Biochemist: The target is a DUF669 domain-containing protein: MATINFNVSEVAPAEEFKPLPEGKYEAVISDSDVKATRAGNGSYIQLEFEVVSGEHKGRRLWGRYNVENTNREAVEIGRAQFSAVCQAAGVPNPHDTAELHNRTLVLSVRCKRRKDTDELENVISGYKPKETAAQPAAPVQQQPATAPWARK

The starting minibinder is: SELRRAKERFIEILRVPNFDADEARAALQDTRAAYEKVKARLGARNPEAARRLDYLFDELDKYLNMLSNALMEGEGYDALAEFFNTLNEILALQ

Folding the sequences together gives this model.
Amino acid sequence: MATINFNVSEVAPAEEFKPLPEGKYEAVISDSDVKATRAGNGSYIQLEFEVVSGEHKGRRLWGRYNVENTNREAVEIGRAQFSAVCQAAGVPNPHDTAELHNRTLVLSVRCKRRKDTDELENVISGYKPKETAAQPAAPVQQQPATAPWARK
Amino acid sequence: SELRRAKERFIEILRVPNFDADEARAALQDTRAAYEKVKARLGARNPEAARRLDYLFDELDKYLNMLSNALMEGEGYDALAEFFNTLNEILALQ
Repeated sequence: MATINFNVSEVAPAEEFKPLPEGKYEAVISDSDVKATRAGNGSYIQLEFEVVSGEHKGRRLWGRYNVENTNREAVEIGRAQFSAVCQAAGVPNPHDTAELHNRTLVLSVRCKRRKDTDELENVISGYKPKETAAQPAAPVQQQPATAPWARK
Repeated sequence: SELRRAKERFIEILRVPNFDADEARAALQDTRAAYEKVKARLGARNPEAARRLDYLFDELDKYLNMLSNALMEGEGYDALAEFFNTLNEILALQ
């Protein structure tokens, strides 16, 4: 027989670790690598993203892009996805992945349920530039002097 | 061909990182109809090729399921190449 010496209802239960909530995250590209595919038929770029603001600052995500592969369709798709990252990072035509380092962008992050474990994982579903319109179009009225279409 | 058009459709669907799994599955059902026609033409003439097609279509279904989960990051990118390699082999048998 054992006596419980604390008030159990006053102690919050331990929470399971959870993936990032779905949403948009400002992140920096913190690392890059080029790795061979497991099948040995190509290589992919791996980018590491680190969340830089908000409640989940410091969390990391990875993107992997098939940029070289004997399968042409995988390359077409992988290069298109990598191009979206590069454009969002403000480096639309890098010659070396190091040019992407320390660049900031916004990740769209979703949760998907893993079929084999029934656990949730994060996936990156999109990439957008960080909004940096430094001064939003100030309410300075557009001058129609050079744009006669402004009026009928 | 129907199967070649199916490949082009899959390229468009799978180009999006968070593709619509229902759309991909519908495309696979259409691909199945085309594959059954090829299998029927081969069955009397080359039953070994017909059995190979059955195996290859099962592989397509497996890889599409892996991709639809988007949960196998390292395996997911391999699954994309394997999906299209499998589809290309089916095309070569027609």

All structures and outcomes here reflect a computational prediction, not a laboratory measurement.

Would binder substitution N18G count as affinity-maturing?

Structural biologist: Yes, predicted affinity improves, and G18 is carried forward. This loop residue trades packing against target S125 for a backbone-to-backbone hydrogen bond with target I124. Glycine's flexibility may let the two main chains meet.

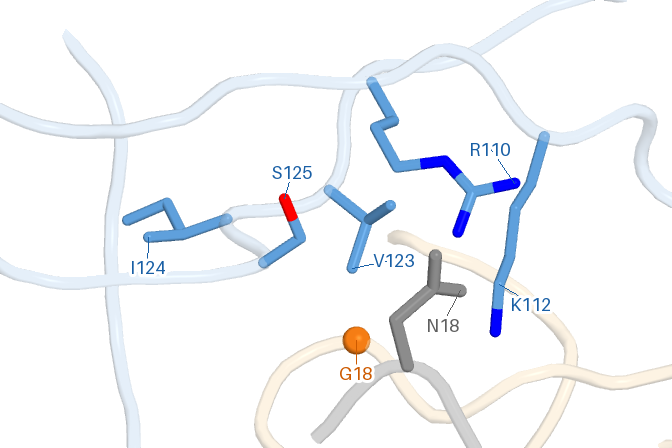
N18G near target I124 and S125, with the old side chain gray, the new one orange and target residues blue. In every panel, a dashed line is a polar contact in that particular model; the text counts only contacts that most of the models share.

Biochemist: Does N88F hurt or help binding?

Structural biologist: It hurts predicted binding badly, so N88 stays. In helix 5, the asparagine hydrogen-bonds to target E73. The phenylalanine variant cannot be placed reliably, leaving the cause unclear.

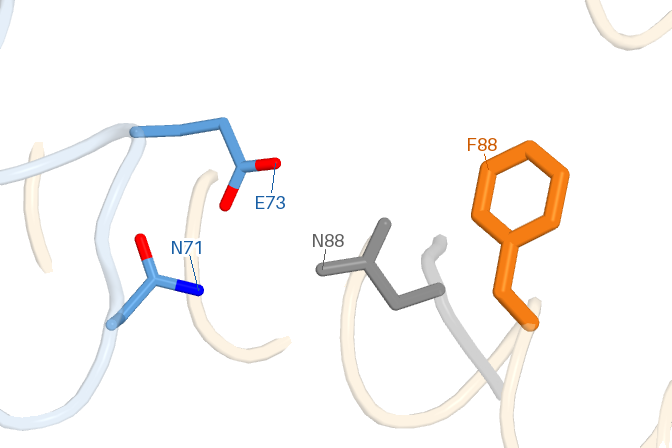
N88F overlaid on the earlier pose, beside target N71 and E73.

Biochemist: Would L80M/N85H improve, impair or maintain binding?

Structural biologist: It is expected to impair binding, and both are dropped. In helix 5, methionine keeps leucine's contacts with target A74 and I77, while histidine loses asparagine's hydrogen bond to target N71. That loss may matter, but neither substitution is tested alone.

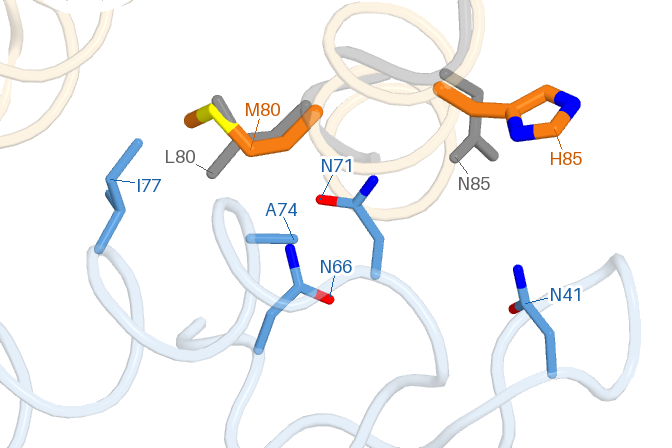
L80M/N85H with target N71, A74 and I77.

Biochemist: Does I11K/F84Q retain less affinity than the best design so far?

Structural biologist: Yes, far less is predicted, so neither stays. Binder I11 in helix 1 and F84 in helix 5 lie against target E73, with F84 also reaching target I77. The variant has no dependable pose, possibly because polar replacements disrupt this hydrophobic packing.

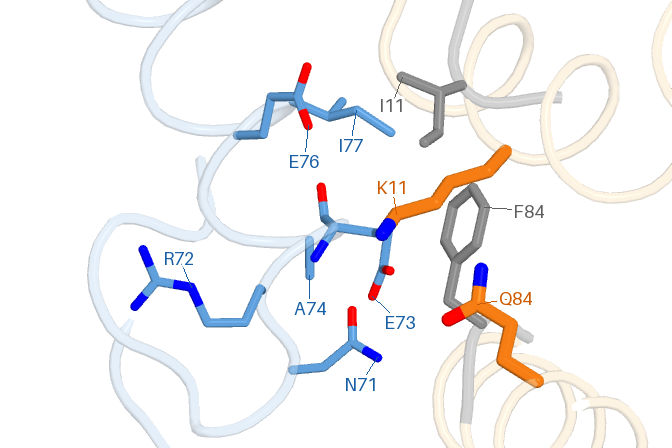
I11K/F84Q overlaid on the earlier pose, near target E73 and I77.

Biochemist: Would G74A mature affinity?

Structural biologist: Yes, the predicted gain is large, and A74 is kept. Either loop residue only grazes target R64, so direct contact doesn't explain it. The binder shifts, bringing its I11 and L14 against target I77. Alanine may restrict the loop to a favorable shape.

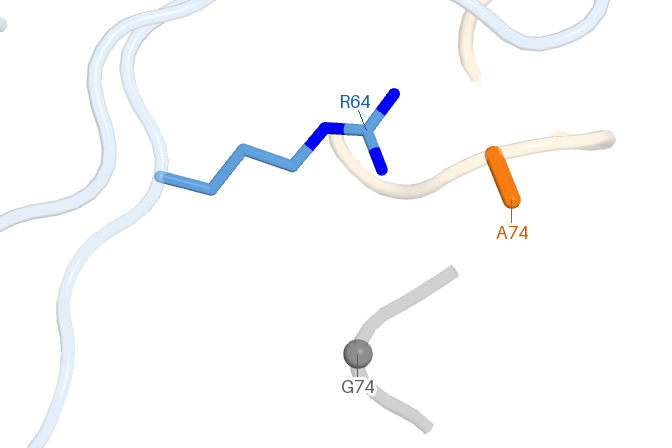
G74A near target R64, with the old binder overlaid on the new pose.

Biochemist: Does E75D help or hurt?

Structural biologist: It hurts modelled binding greatly, so E75 remains. This helix 5 glutamate forms a salt bridge with target R38, which the shorter aspartate hardly reaches. The binder also moves, taking its I11 and L14 off target I77, and that wider rearrangement may be the greater cost.

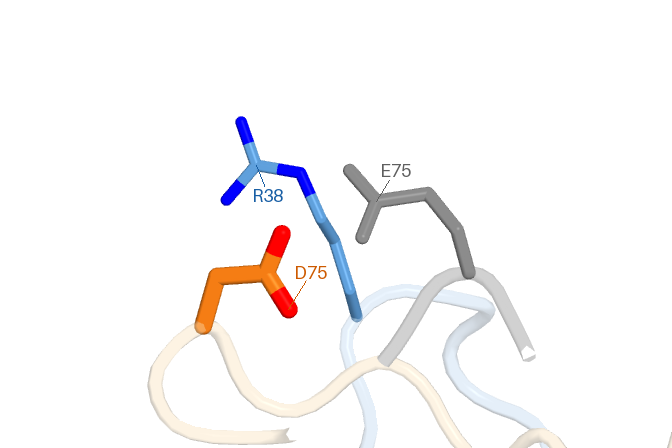
E75D near target R38, with the old binder overlaid on the new pose.

Biochemist: What is your estimate for R15K/A81V?

Structural biologist: Predicted binding improves, and both are carried forward. In helix 1, lysine preserves the salt bridge to target E76 and adds packing against it. In helix 5, valine rests against target N69, which alanine only brushed. Either closer fit could contribute.

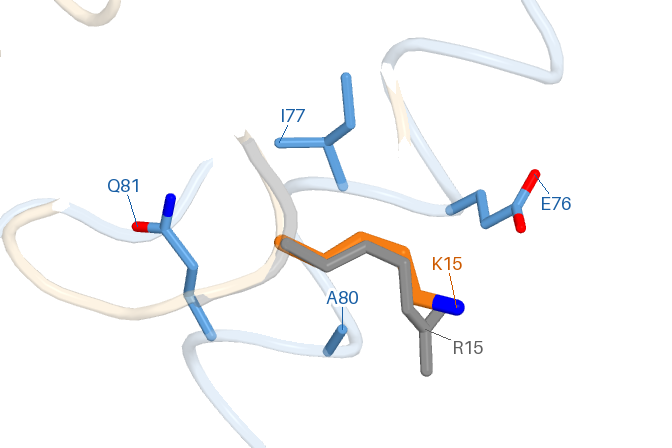
R15K with target E76, I77 and A80.

Biochemist: Does E75P retain less affinity than the best design so far?

Structural biologist: No, predicted affinity is about the same, and E75 stays. Proline gives up the salt bridge to target R38, while binder A74 gains contact with that arginine. The bridge therefore looks dispensable here.

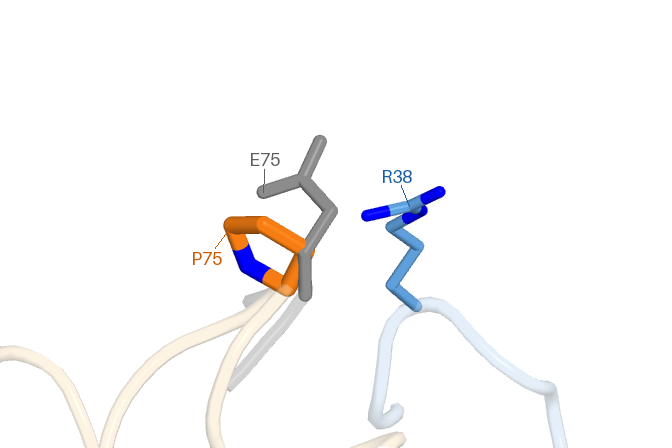
E75P beside target R38.

Biochemist: Would P17Y be affinity-maturing?

Structural biologist: No, it sharply erodes predicted affinity and is dropped. The loop proline nestles against target Q81 and Y127, whereas tyrosine scarcely meets Q81. The pose shifts, and hydrogen bonds to target K115 and R64 disappear. Proline's compact, rigid ring may hold this loop in place.

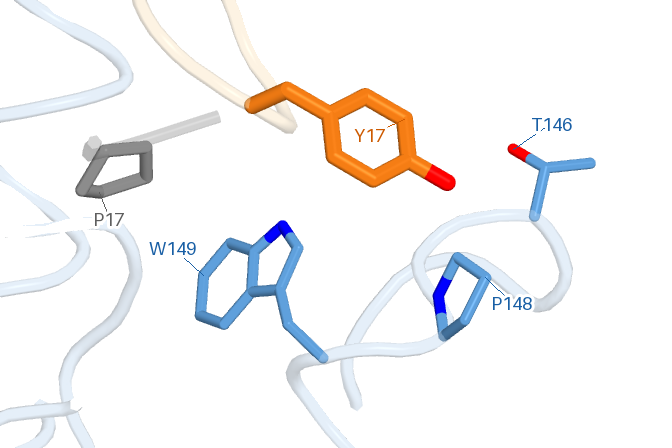
P17Y with target T146, P148 and W149, the old binder overlaid on the new pose.

Biochemist: Does M66Q hurt or help?

Structural biologist: Neither, by prediction, so M66 stays. Both helix 3 residues contact target D116 and share a backbone hydrogen bond with target K115, an interaction that needs no particular side chain. Glutamine adds a hydrogen bond to target R114 without evident benefit.

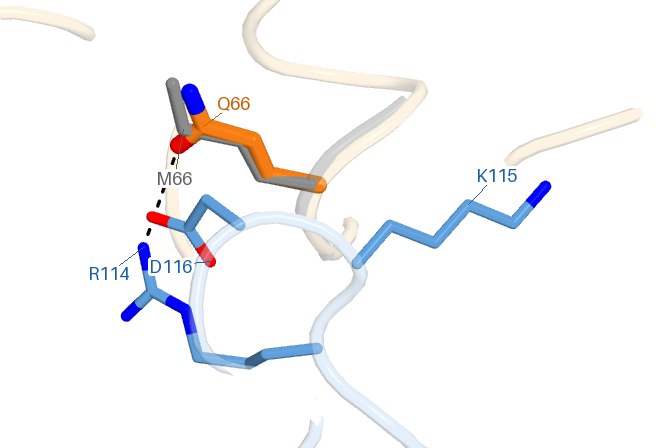
M66Q with target R114, K115 and D116.

Biochemist: Would R25K/L67Y improve, impair or maintain binding?

Structural biologist: It is expected to maintain binding, and neither is adopted. In helix 2, R25 sits near the like-charged target K115, while lysine makes no lasting contact. Loop residue 67 keeps touching target E121 but exchanges target K112 and V123 for R114. The effects may be small or may cancel.

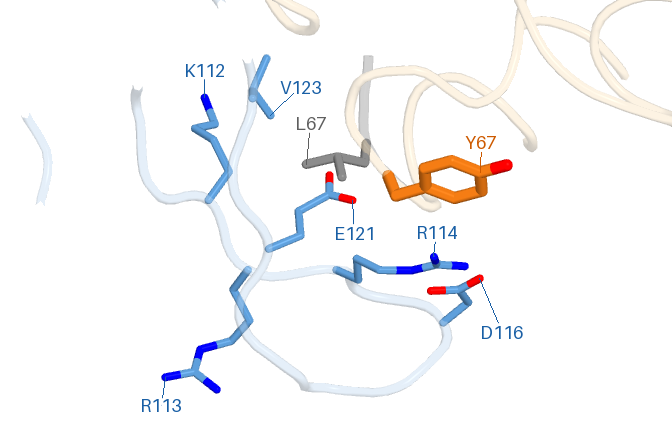
L67Y among target K112, R114, E121 and V123.

Biochemist: Does V16N hold less affinity than the best design so far?

Structural biologist: No, computed affinity is similar, and V16 remains. Both side chains only skim target Q81, suggesting that this loop position contributes little directly.

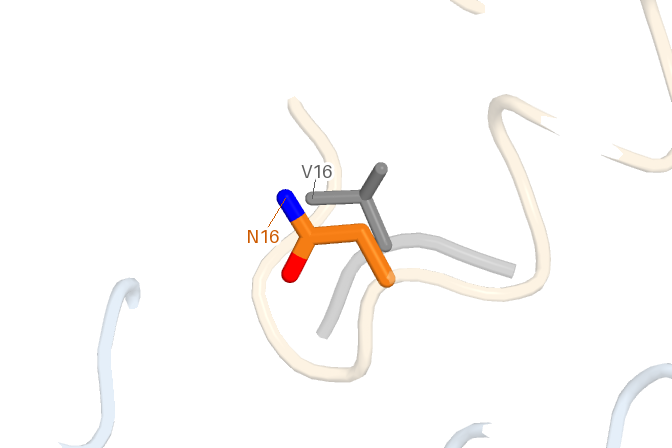
V16N, with no target residue close enough to be drawn.

Biochemist: Would N88H mature affinity?

Structural biologist: No, predicted affinity stays flat, and N88 is retained. Histidine loses the hydrogen bond to target E73 and finds no stable partner, so that bond appears optional.

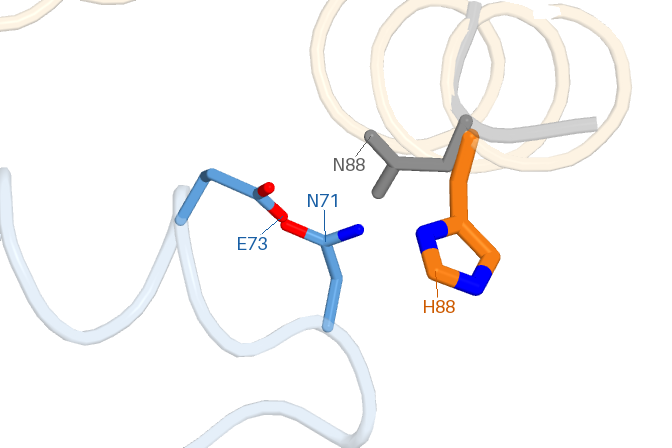
N88H near target N71 and E73.

Biochemist: Does F84K help or hurt?

Structural biologist: It severely hurts predicted binding, so F84 stays. The ring covers target E73 and I77, and with lysine no reliable pose emerges. Although lysine could pair with the glutamate, this spot seems to need nonpolar bulk.

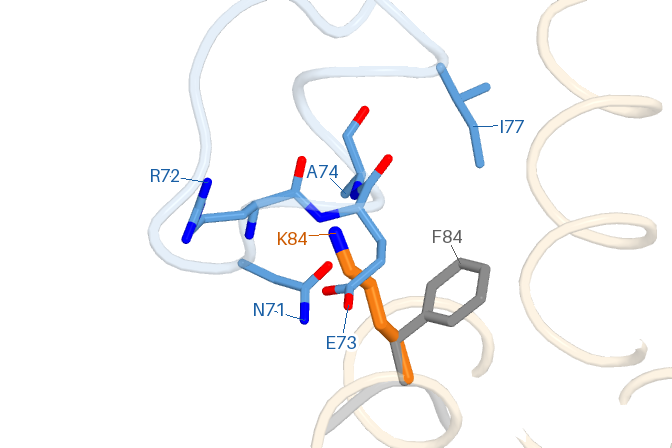
F84K overlaid on the earlier pose, near target E73 and I77.

Biochemist: And your estimate for L67S/N88Y?

Structural biologist: This step maintains predicted binding, and neither substitution is kept. Serine replaces leucine's packing with a hydrogen bond to target E121, while tyrosine loses the bond to target E73 and makes no consistent contact. Since tyrosine is tolerated here, ring size alone is unlikely to explain N88F.

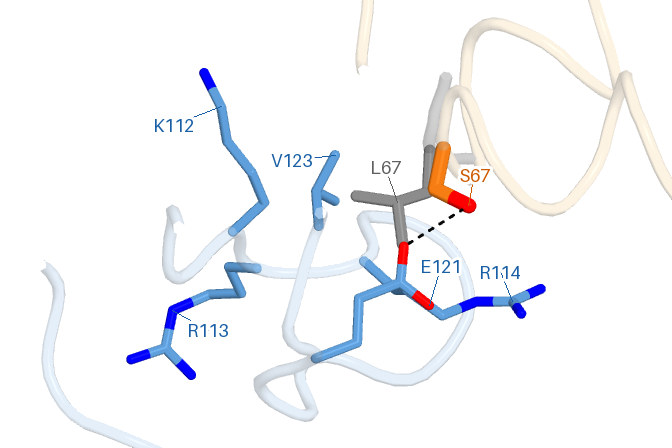
L67S with target K112, E121 and V123.

Biochemist: Which design comes out best overall?

Structural biologist: The one carrying R15K/N18G/G74A/A81V, predicted to bind far better than the start: SELRRAKERFIEILKVPGFDADEARAALQDTRAAYEKVKARLGARNPEAARRLDYLFDELDKYLNMLSNALMEAEGYDALVEFFNTLNEILALQ

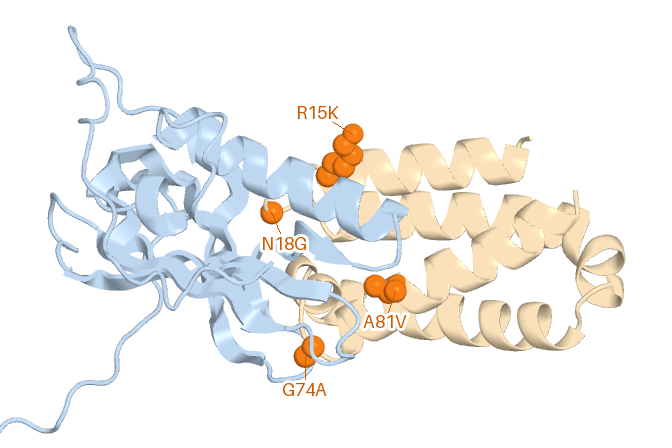
The final complex, with the target pale blue, the binder pale orange and side chains that differ from the start as orange spheres.

Biochemist: What does this target want from a binder?

Structural biologist: The predictions favor nonpolar side chains over the target helix bearing E73 and I77, supplied by binder F84 together with I11, L14 and M72. In the binder's loops, they favor compact residues: proline at 17, glycine at 18 and alanine at 74.

Around that core, binder K15 pairs with target E76, V81 meets target N69, and N85 hydrogen-bonds to target N71, though none is tested alone. Binder positions 16, 66 and 67 appear more permissive.

The predictions disfavor lysine at binder position 84, tyrosine at 17, aspartate at 75 and phenylalanine at 88, along with the pairs I11K/F84Q and L80M/N85H. Preserving the nonpolar patch and the loop shapes seems to matter more than adding side-chain hydrogen bonds.